# Fitting a nanobody to a prolyl isomerase

How can a binder cover aromatic side chains while satisfying the charged and polar groups beside them? That is the problem posed by this site on a peptidyl-prolyl cis-trans isomerase from Gammaproteobacteria, where strands and loops mix phenylalanines with arginines, amides and an aspartate.

Target sequence: MIRFETSHGAFVVELFPKEAPITVENFQRYVDDGHFDGTIFHRIVPGFVIQGGGFTADFVNKRTRAPISNEAQNGLKNLRGTLSMARTSDINSATSQFFVNLADNAFLDHGPRDFGYAVFGRSPYGC

Starting nanobody (VHH): DVQLQASGGGSVQAGGSLRLSCVASQNILIFAAFGWYRQVPGSQRERVALIYGGRIKYAGSVEGRFTISRDNAKNSIYLQMNNLKPEDSAVYYCRAVADHEYWGQGTQVTVSS

The two are predicted to dock like this:
């Protein structure tokens, strides 16, 4: 469990290290490094996602470690309240950015048309 | 994928004006932030102007001389540069932030004394 303090209140994140071991280790390292301090949710799409973890309020892109392998095939779905890793079109490009699903976003799941986005946690209280 | 096309650079005498344009391949309303940056060879890019959440910020060295604006119908962001100085000479890049950050290719601005 990790607690986040935001301008919209606090929320708690449960991580799934069994299903997403690489992703959870990566996320935990950023947490331990204080990487998320000063970052914002820079992209808000009502009814879809909120995304953060990469940019400060002045839109400075914080430096990251090397990207990680995508664990989207882990069987977890992009359901409302889950956390997934943001990435470029390169499926193995995730670093520190993540998003919270505001709806059940099945088109983000691993499948034959898209490798998908790796779910690694959830927030029982949402944002 | 978002593509940005910057244009409008050129050579001008000190005290002159230029208007830079940046055209996006998608509706610019999807951007959380949009801005202009500049780079002199051998240096890091520096922020010149930023639009975020209805607010506009300028670098101190350009405030009062440069104006960032947008035209939603043309999917474009502009930088009006007035009273140009030789130290404004640089390659100018437009930047957009949505899911990720995107950069246009640069446009050269050269201001002669």
């Amino acid at each position: 469990m990790i607690r986040f303090e935001t301008s919209h209140g606090a929320f708690v994140v449960e991580l799934f290290p069994k299903e997403a071991p690489i992703t959870v280790e990566n996320f935990q390292r950023y947490v331990d490094d204080g990487h998320f301090d000063g970052t914002i949710f820079h992209r808000i799409v009502p009814g879809f996602v909120i995304q953060g973890g990469g940019f400060t309020a002045d839109f400075v892109n914080k430096r990251t470690r090397a990207p990680i392998s995508n664990e989207a095939q882990n069987g977890l779905k992009n359901l409302r309240g889950t956390l997934s890793m943001a990435r470029t079109s390169d499926i193995n490009s995730a670093t520190s950015q993540f998003f919270v699903n505001l709806a059940d976003n099945a088109f983000l799941d691993h499948g034959p048309r898209d490798f998908g986005y790796a779910v690694f946690g959830r927030s029982p209280y949402g944002c | 994928d978002v593509q940005l096309q910057a244009s409008g650079g050129g050579s001008v005498q000190a005290g002159g004006s230029l208007r830079l344009s940046c055209v996006a391949s998608q509706n610019i309303l999807i951007f959380a932030a949009f801005g202009w940056y500049r780079q002199v060879p051998g240096s890091q890019r520096e922020r010149v102007a930023l639009i975020y959440g209805g607010r506009i910020k300028y670098a101190g060295s350009v405030e009062g001389r440069f104006t960032i604006s947008r035209d939603n119908a043309k999917n474009s962001i502009y930088l009006q540069m007035n009273n140009l100085k030789p130290e404004d000479s640089a390659v100018y890049y437009c930047r957009a932030v949505a899911d990720h950050e995107y950069w246009g290719q640069g446009t050269q601005v050269t201001v002669s004394s």

Residues are numbered sequentially along each chain, not by an antibody scheme. All complexes here are modelled, and every binding outcome is a prediction rather than a measurement.

Initially, the binder's CDR1 and CDR2 loops meet target Phe59 and Asp58, while CDR3 runs past target His42, Arg43, Gln51, Phe55, Phe59, Asn61, Arg87 and Thr88. Each variant makes one edit to the template, the best binder so far.

## 1. Ala33Ser

Problem: What does adding a hydroxyl to this CDR1 alanine do?

Solution: Predicted binding is weaker. Ala33 rests against target Phe59, whereas the serine variant cannot be placed with confidence. A polar group may be costly to bury against the ring.

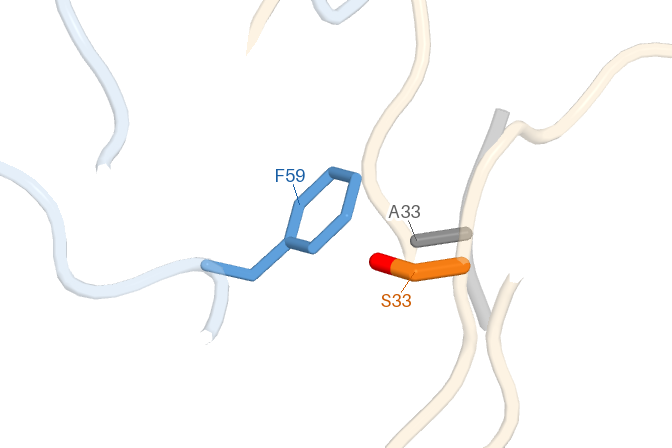
Ala33Ser near target Phe59, with the old side chain gray, the new one orange and target residues blue. These views use one predicted model apiece and draw its polar contacts as dashes; some don't hold up in repeat predictions, and the text doesn't count them.

## 2. Glu101Lys

Problem: What follows from reversing this charge in CDR3?

Solution: The result is a large predicted loss. Glu101 lies against target Phe55 and Asn61 and hydrogen-bonds to the latter. With lysine, no reliable complex emerges, so its longer, positive side chain is only a suspected misfit.

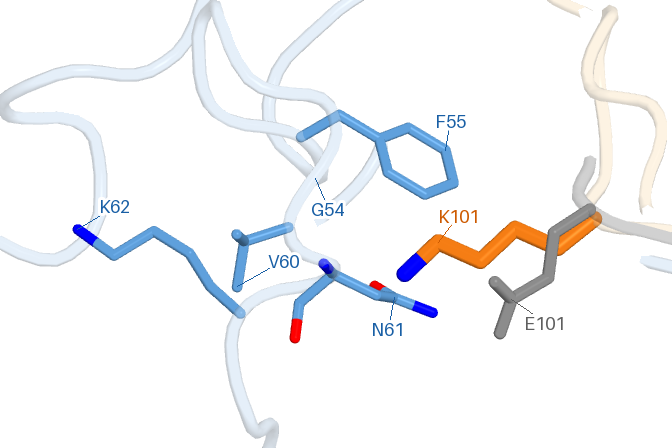
Glu101Lys overlaid on the template's pose, with target Phe55, Asn61 and Lys62.

## 3. Ala32Val

Problem: How does a branched side chain fare here in CDR1?

Solution: Predicted binding is improved. Both alanine and valine touch target Phe59, and valine's extra methyl groups probably cover the ring more fully. This variant becomes the template.

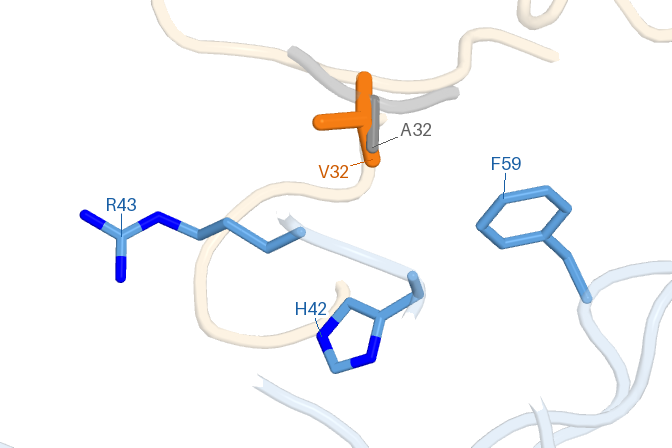
Ala32Val with target His42, Arg43 and Phe59.

## 4. Val97Pro

Problem: What happens when proline enters CDR3 here?

Solution: Predicted binding is much weaker. Binder Val97 sits against target Phe55 and Phe59, but the proline variant has no dependable pose. Proline restricts the backbone and removes its amide hydrogen, which may distort the loop.

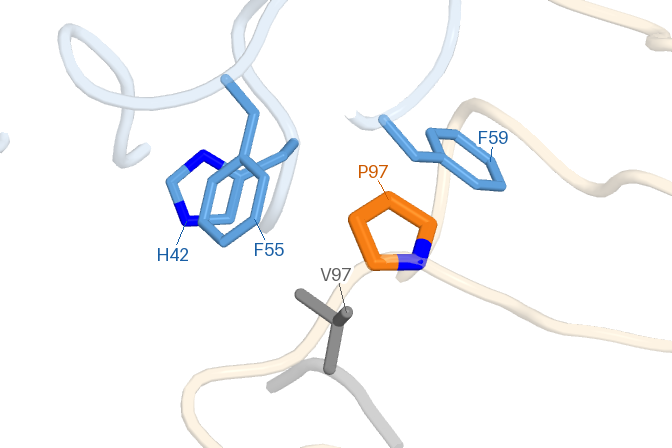
Val97Pro with target His42, Phe55 and Phe59.

## 5. Glu101Arg

Problem: How does arginine compare with this CDR3 glutamate?

Solution: It is far inferior by the score. Glutamate's contacts with target Phe55 and Asn61 give way to an uncertain placement. Like lysine, arginine is long and positive and cannot accept a side-chain hydrogen bond.

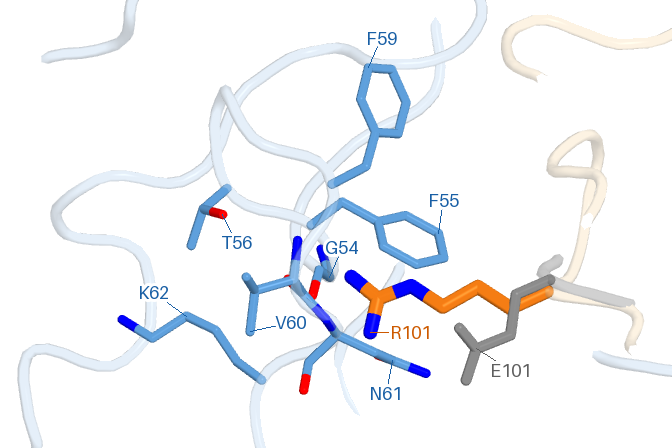
Glu101Arg overlaid on the template's pose, with target Phe55, Phe59, Asn61 and Lys62.

## 6. Glu101His

Problem: What does an imidazole ring do at the same position?

Solution: The edit is predicted to be very harmful. Again the binder has no trustworthy pose, where glutamate met target Phe55 and Asn61. Histidine is mostly neutral, so shape may matter as well as charge.

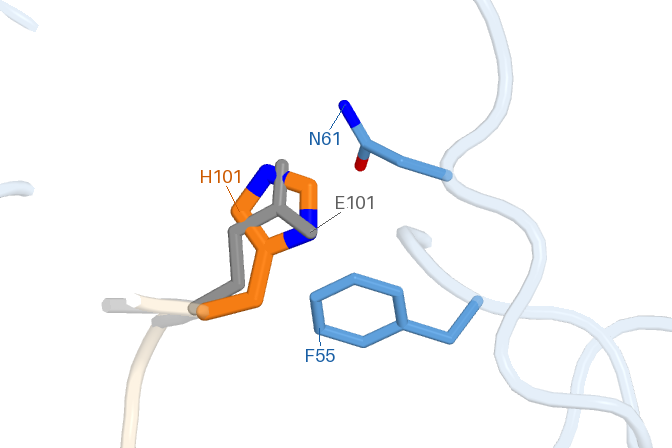
Glu101His with target Phe55 and Asn61.

## 7. Ala98Gln

Problem: What is the effect of a longer, polar side chain here in CDR3?

Solution: Predicted binding is essentially unchanged. Either residue hydrogen-bonds to target His42 through its own backbone, and the added amide finds no partner. Binder Arg95 stops packing against target Phe59. Ala98 stays in the template.

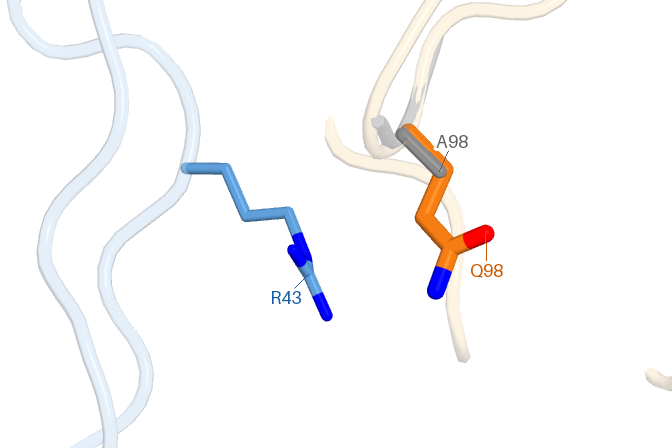
Ala98Gln with target Arg43.

## 8. Ala33Tyr

Problem: How does an aromatic ring fare at this CDR1 position?

Solution: It is predicted to be harmless, though no real gain. Tyrosine touches target Phe59 as alanine does, suggesting room for bulk. The salt bridge to target Asp58 passes from binder Lys57 to framework Arg47, and binder Arg95 loses its packing on Phe59. Alanine is retained.

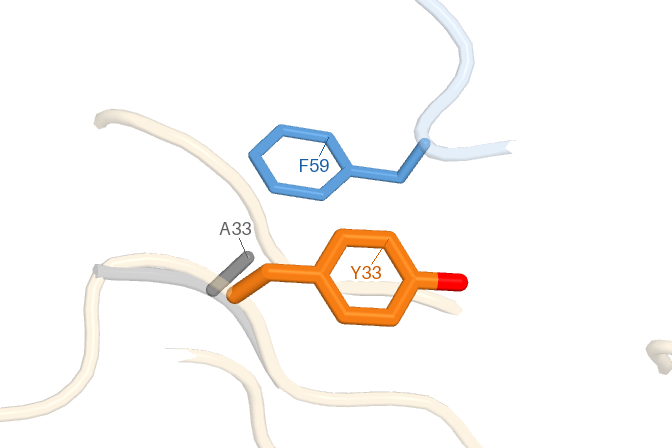
Ala33Tyr with target Phe59.

## 9. Tyr52Arg

Problem: What comes of exchanging this CDR2 ring for a charged chain?

Solution: Predicted binding is reduced. Arginine still reaches target Phe59, but a flexible cation probably covers it less well than tyrosine does. Packing is also lost between binder Arg95 and Phe59, and between binder His100 and target Arg87.

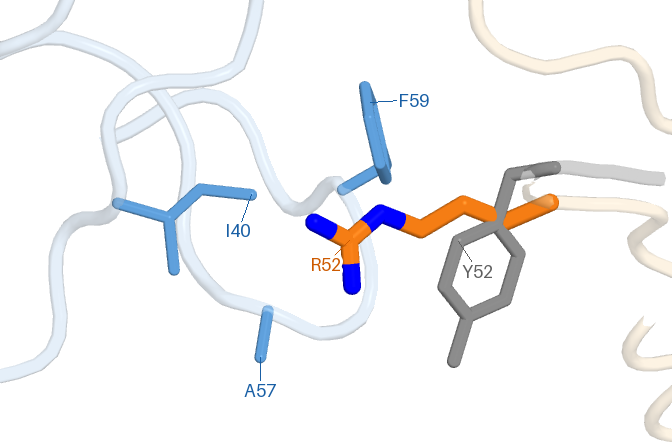
Tyr52Arg with target Ile40, Ala57 and Phe59.

## 10. Ala98Val

Problem: What does branching do at this CDR3 position?

Solution: Predicted binding is stronger. Alanine's backbone hydrogen bond to target His42 gives way to glancing contact with His42 and Arg43, which hardly explains the result. Binder His100 gains a hydrogen bond to target Gln97, while binder Arg95 loses its packing on target Phe59. Valine may act by shaping the loop, and it joins the template.

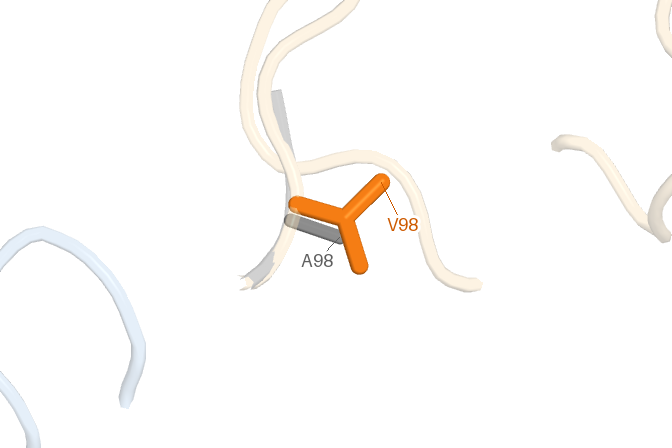
Ala98Val, with no target residue close enough to be drawn.

## 11. His100Phe

Problem: How does a nonpolar ring compare with this CDR3 histidine?

Solution: It brings a predicted gain. Histidine touches target Arg87 and hydrogen-bonds to its backbone and to target Gln97. Phenylalanine gives up those bonds but nestles against target Ala86, Arg87, Thr88 and Gln97. The broader packing apparently outweighs them, even with the salt bridge from binder Lys57 to target Asp58 gone. Phe100 is carried forward.

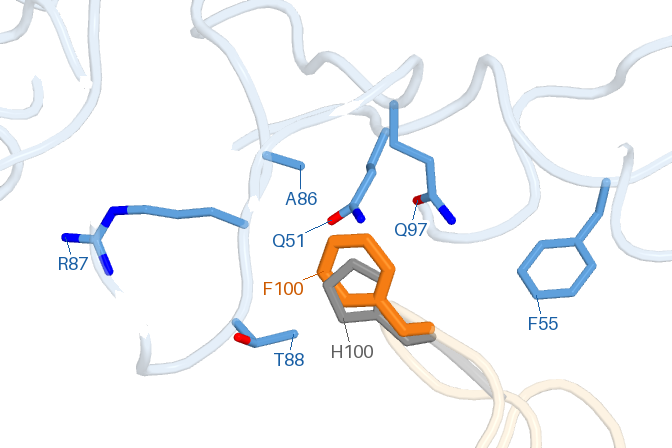
His100Phe with target Gln51, Phe55, Ala86, Arg87, Thr88 and Gln97.

## 12. Val32Pro

Problem: What does proline do in CDR1?

Solution: Predicted binding is about the same. In this template Val32 touches target His42, Arg43 and Phe59. Proline keeps His42 and Phe59, and binder Lys57 regains its salt bridge to target Asp58. Either compact hydrocarbon seems to serve, and valine stays.

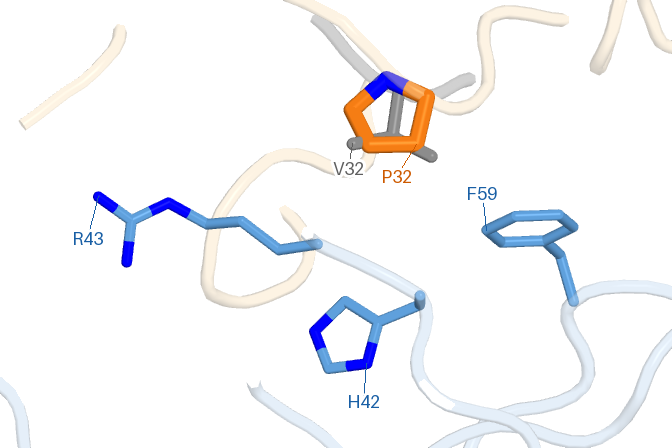
Val32Pro with target His42, Arg43 and Phe59.

## 13. Glu101Gln

Problem: What happens when this CDR3 acid becomes an amide?

Solution: The edit is predicted to be harmless. Glutamine preserves the packing against target Phe55 and Asn61 but drops the hydrogen bond. In this template, then, neither that bond nor the negative charge appears essential, and glutamate's shape may count for more. Glu101 remains.

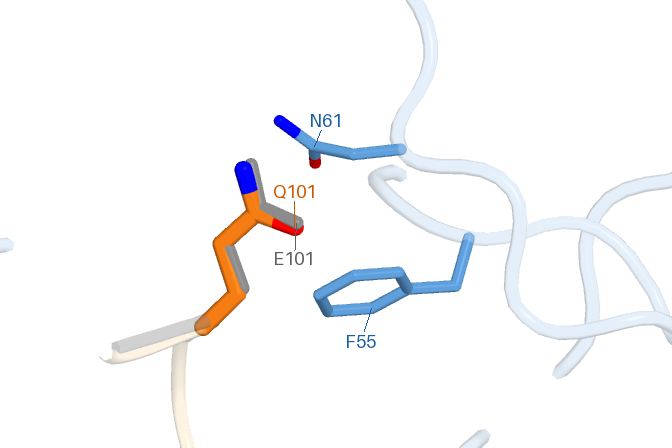
Glu101Gln with target Phe55 and Asn61.

## 14. Tyr52Phe

Problem: What follows from removing this CDR2 hydroxyl?

Solution: Predicted binding is effectively unchanged. Both rings lie against target Phe59. Together with the arginine variant, this suggests that the ring supplies the useful contact. The template keeps tyrosine.

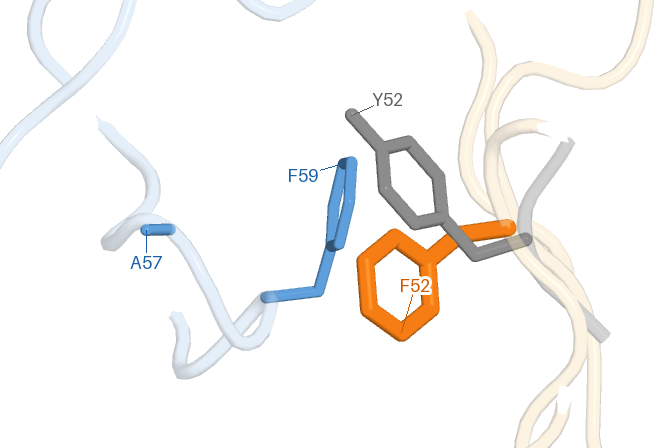
Tyr52Phe with target Ala57 and Phe59.

## 15. Val97Thr

Problem: How does a polar residue of valine's shape fare here in CDR3?

Solution: The outcome is a predicted loss. Threonine touches the same target residues, Phe55 and Phe59, but puts a hydroxyl in place of a methyl. It probably sheds water there without gaining a hydrogen bond to the target.

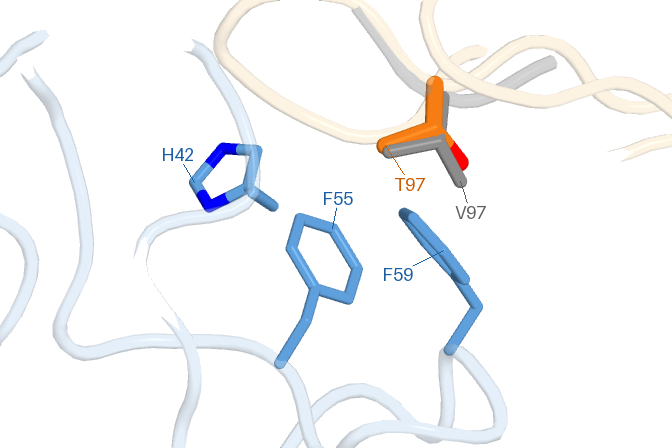
Val97Thr with target His42, Phe55 and Phe59.

## 16. Val97Ile

Problem: What does one more carbon do at this position?

Solution: Predicted binding holds steady. Isoleucine maintains the nonpolar contact with target Phe55 and Phe59. Binder Arg47 and Lys57 both gain salt bridges to target Asp58, without evident net benefit. Valine is retained.

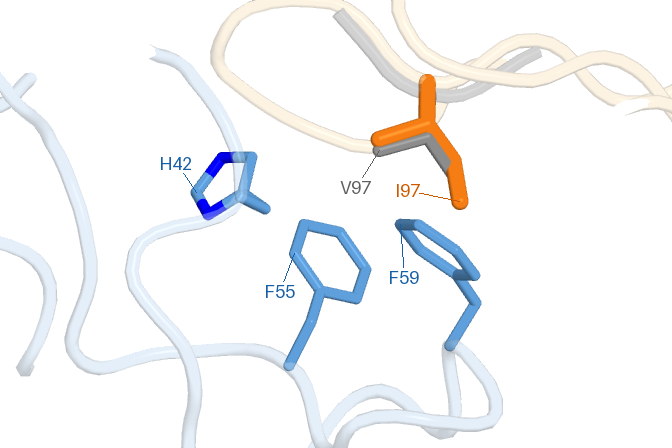
Val97Ile with target His42, Phe55 and Phe59.

## 17. Ala33Ile

Problem: How does a larger aliphatic side chain fare here in CDR1?

Solution: It is roughly level with the template by the score. Isoleucine, like alanine, meets target Phe59. Binder Asp1 gains a hydrogen bond to the backbone of target Ser89, while binder Val32 loses contact with target His42. Extra bulk again seems tolerated but unrewarded, so alanine stays.

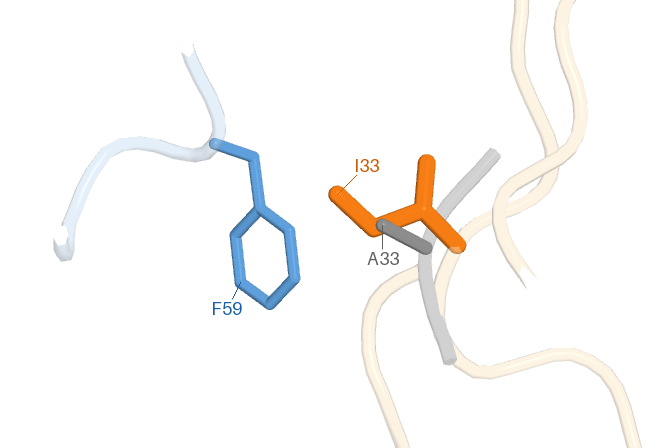
Ala33Ile with target Phe59.

## The resulting design

The best design is variant 11, which combines Ala32Val, Ala98Val and His100Phe. Its predicted binding is far stronger than that of the starting nanobody, and its interface is modelled with confidence.

Final sequence: DVQLQASGGGSVQAGGSLRLSCVASQNILIFVAFGWYRQVPGSQRERVALIYGGRIKYAGSVEGRFTISRDNAKNSIYLQMNNLKPEDSAVYYCRAVVDFEYWGQGTQVTVSS

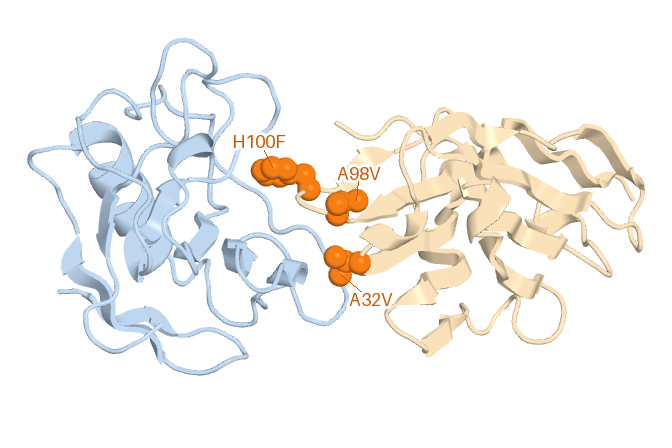
The final complex, with the target pale blue, the binder pale orange and side chains that differ from the start as orange spheres.

## What this target wants

The predictions favor nonpolar cover for target Phe59 and Phe55. On the binder, that means valine or proline at 32, an aromatic ring at 52, and valine or isoleucine at 97. Alanine suffices at 33, although isoleucine and tyrosine also fit. Phenylalanine is favored at 100, against target Ala86, Arg87, Thr88 and Gln97, as is valine at 98, for less clear reasons. Position 101 takes glutamate or glutamine beside target Phe55 and Asn61.

Backbone hydrogen bonds complete the modelled interface: binder Val98 and Asp99 bond through their main chain to target His42, and Asp99 also to Gln51, while binder Arg47 and Arg95 reach the backbone of target Asp58 and Phe59, respectively. Salt bridges to Asp58 come and go without tracking the outcome.

The predictions argue against small hydroxyl-bearing residues beside the phenylalanines (serine at 33, threonine at 97), arginine at 52, proline at 97, and lysine, arginine or histidine at 101.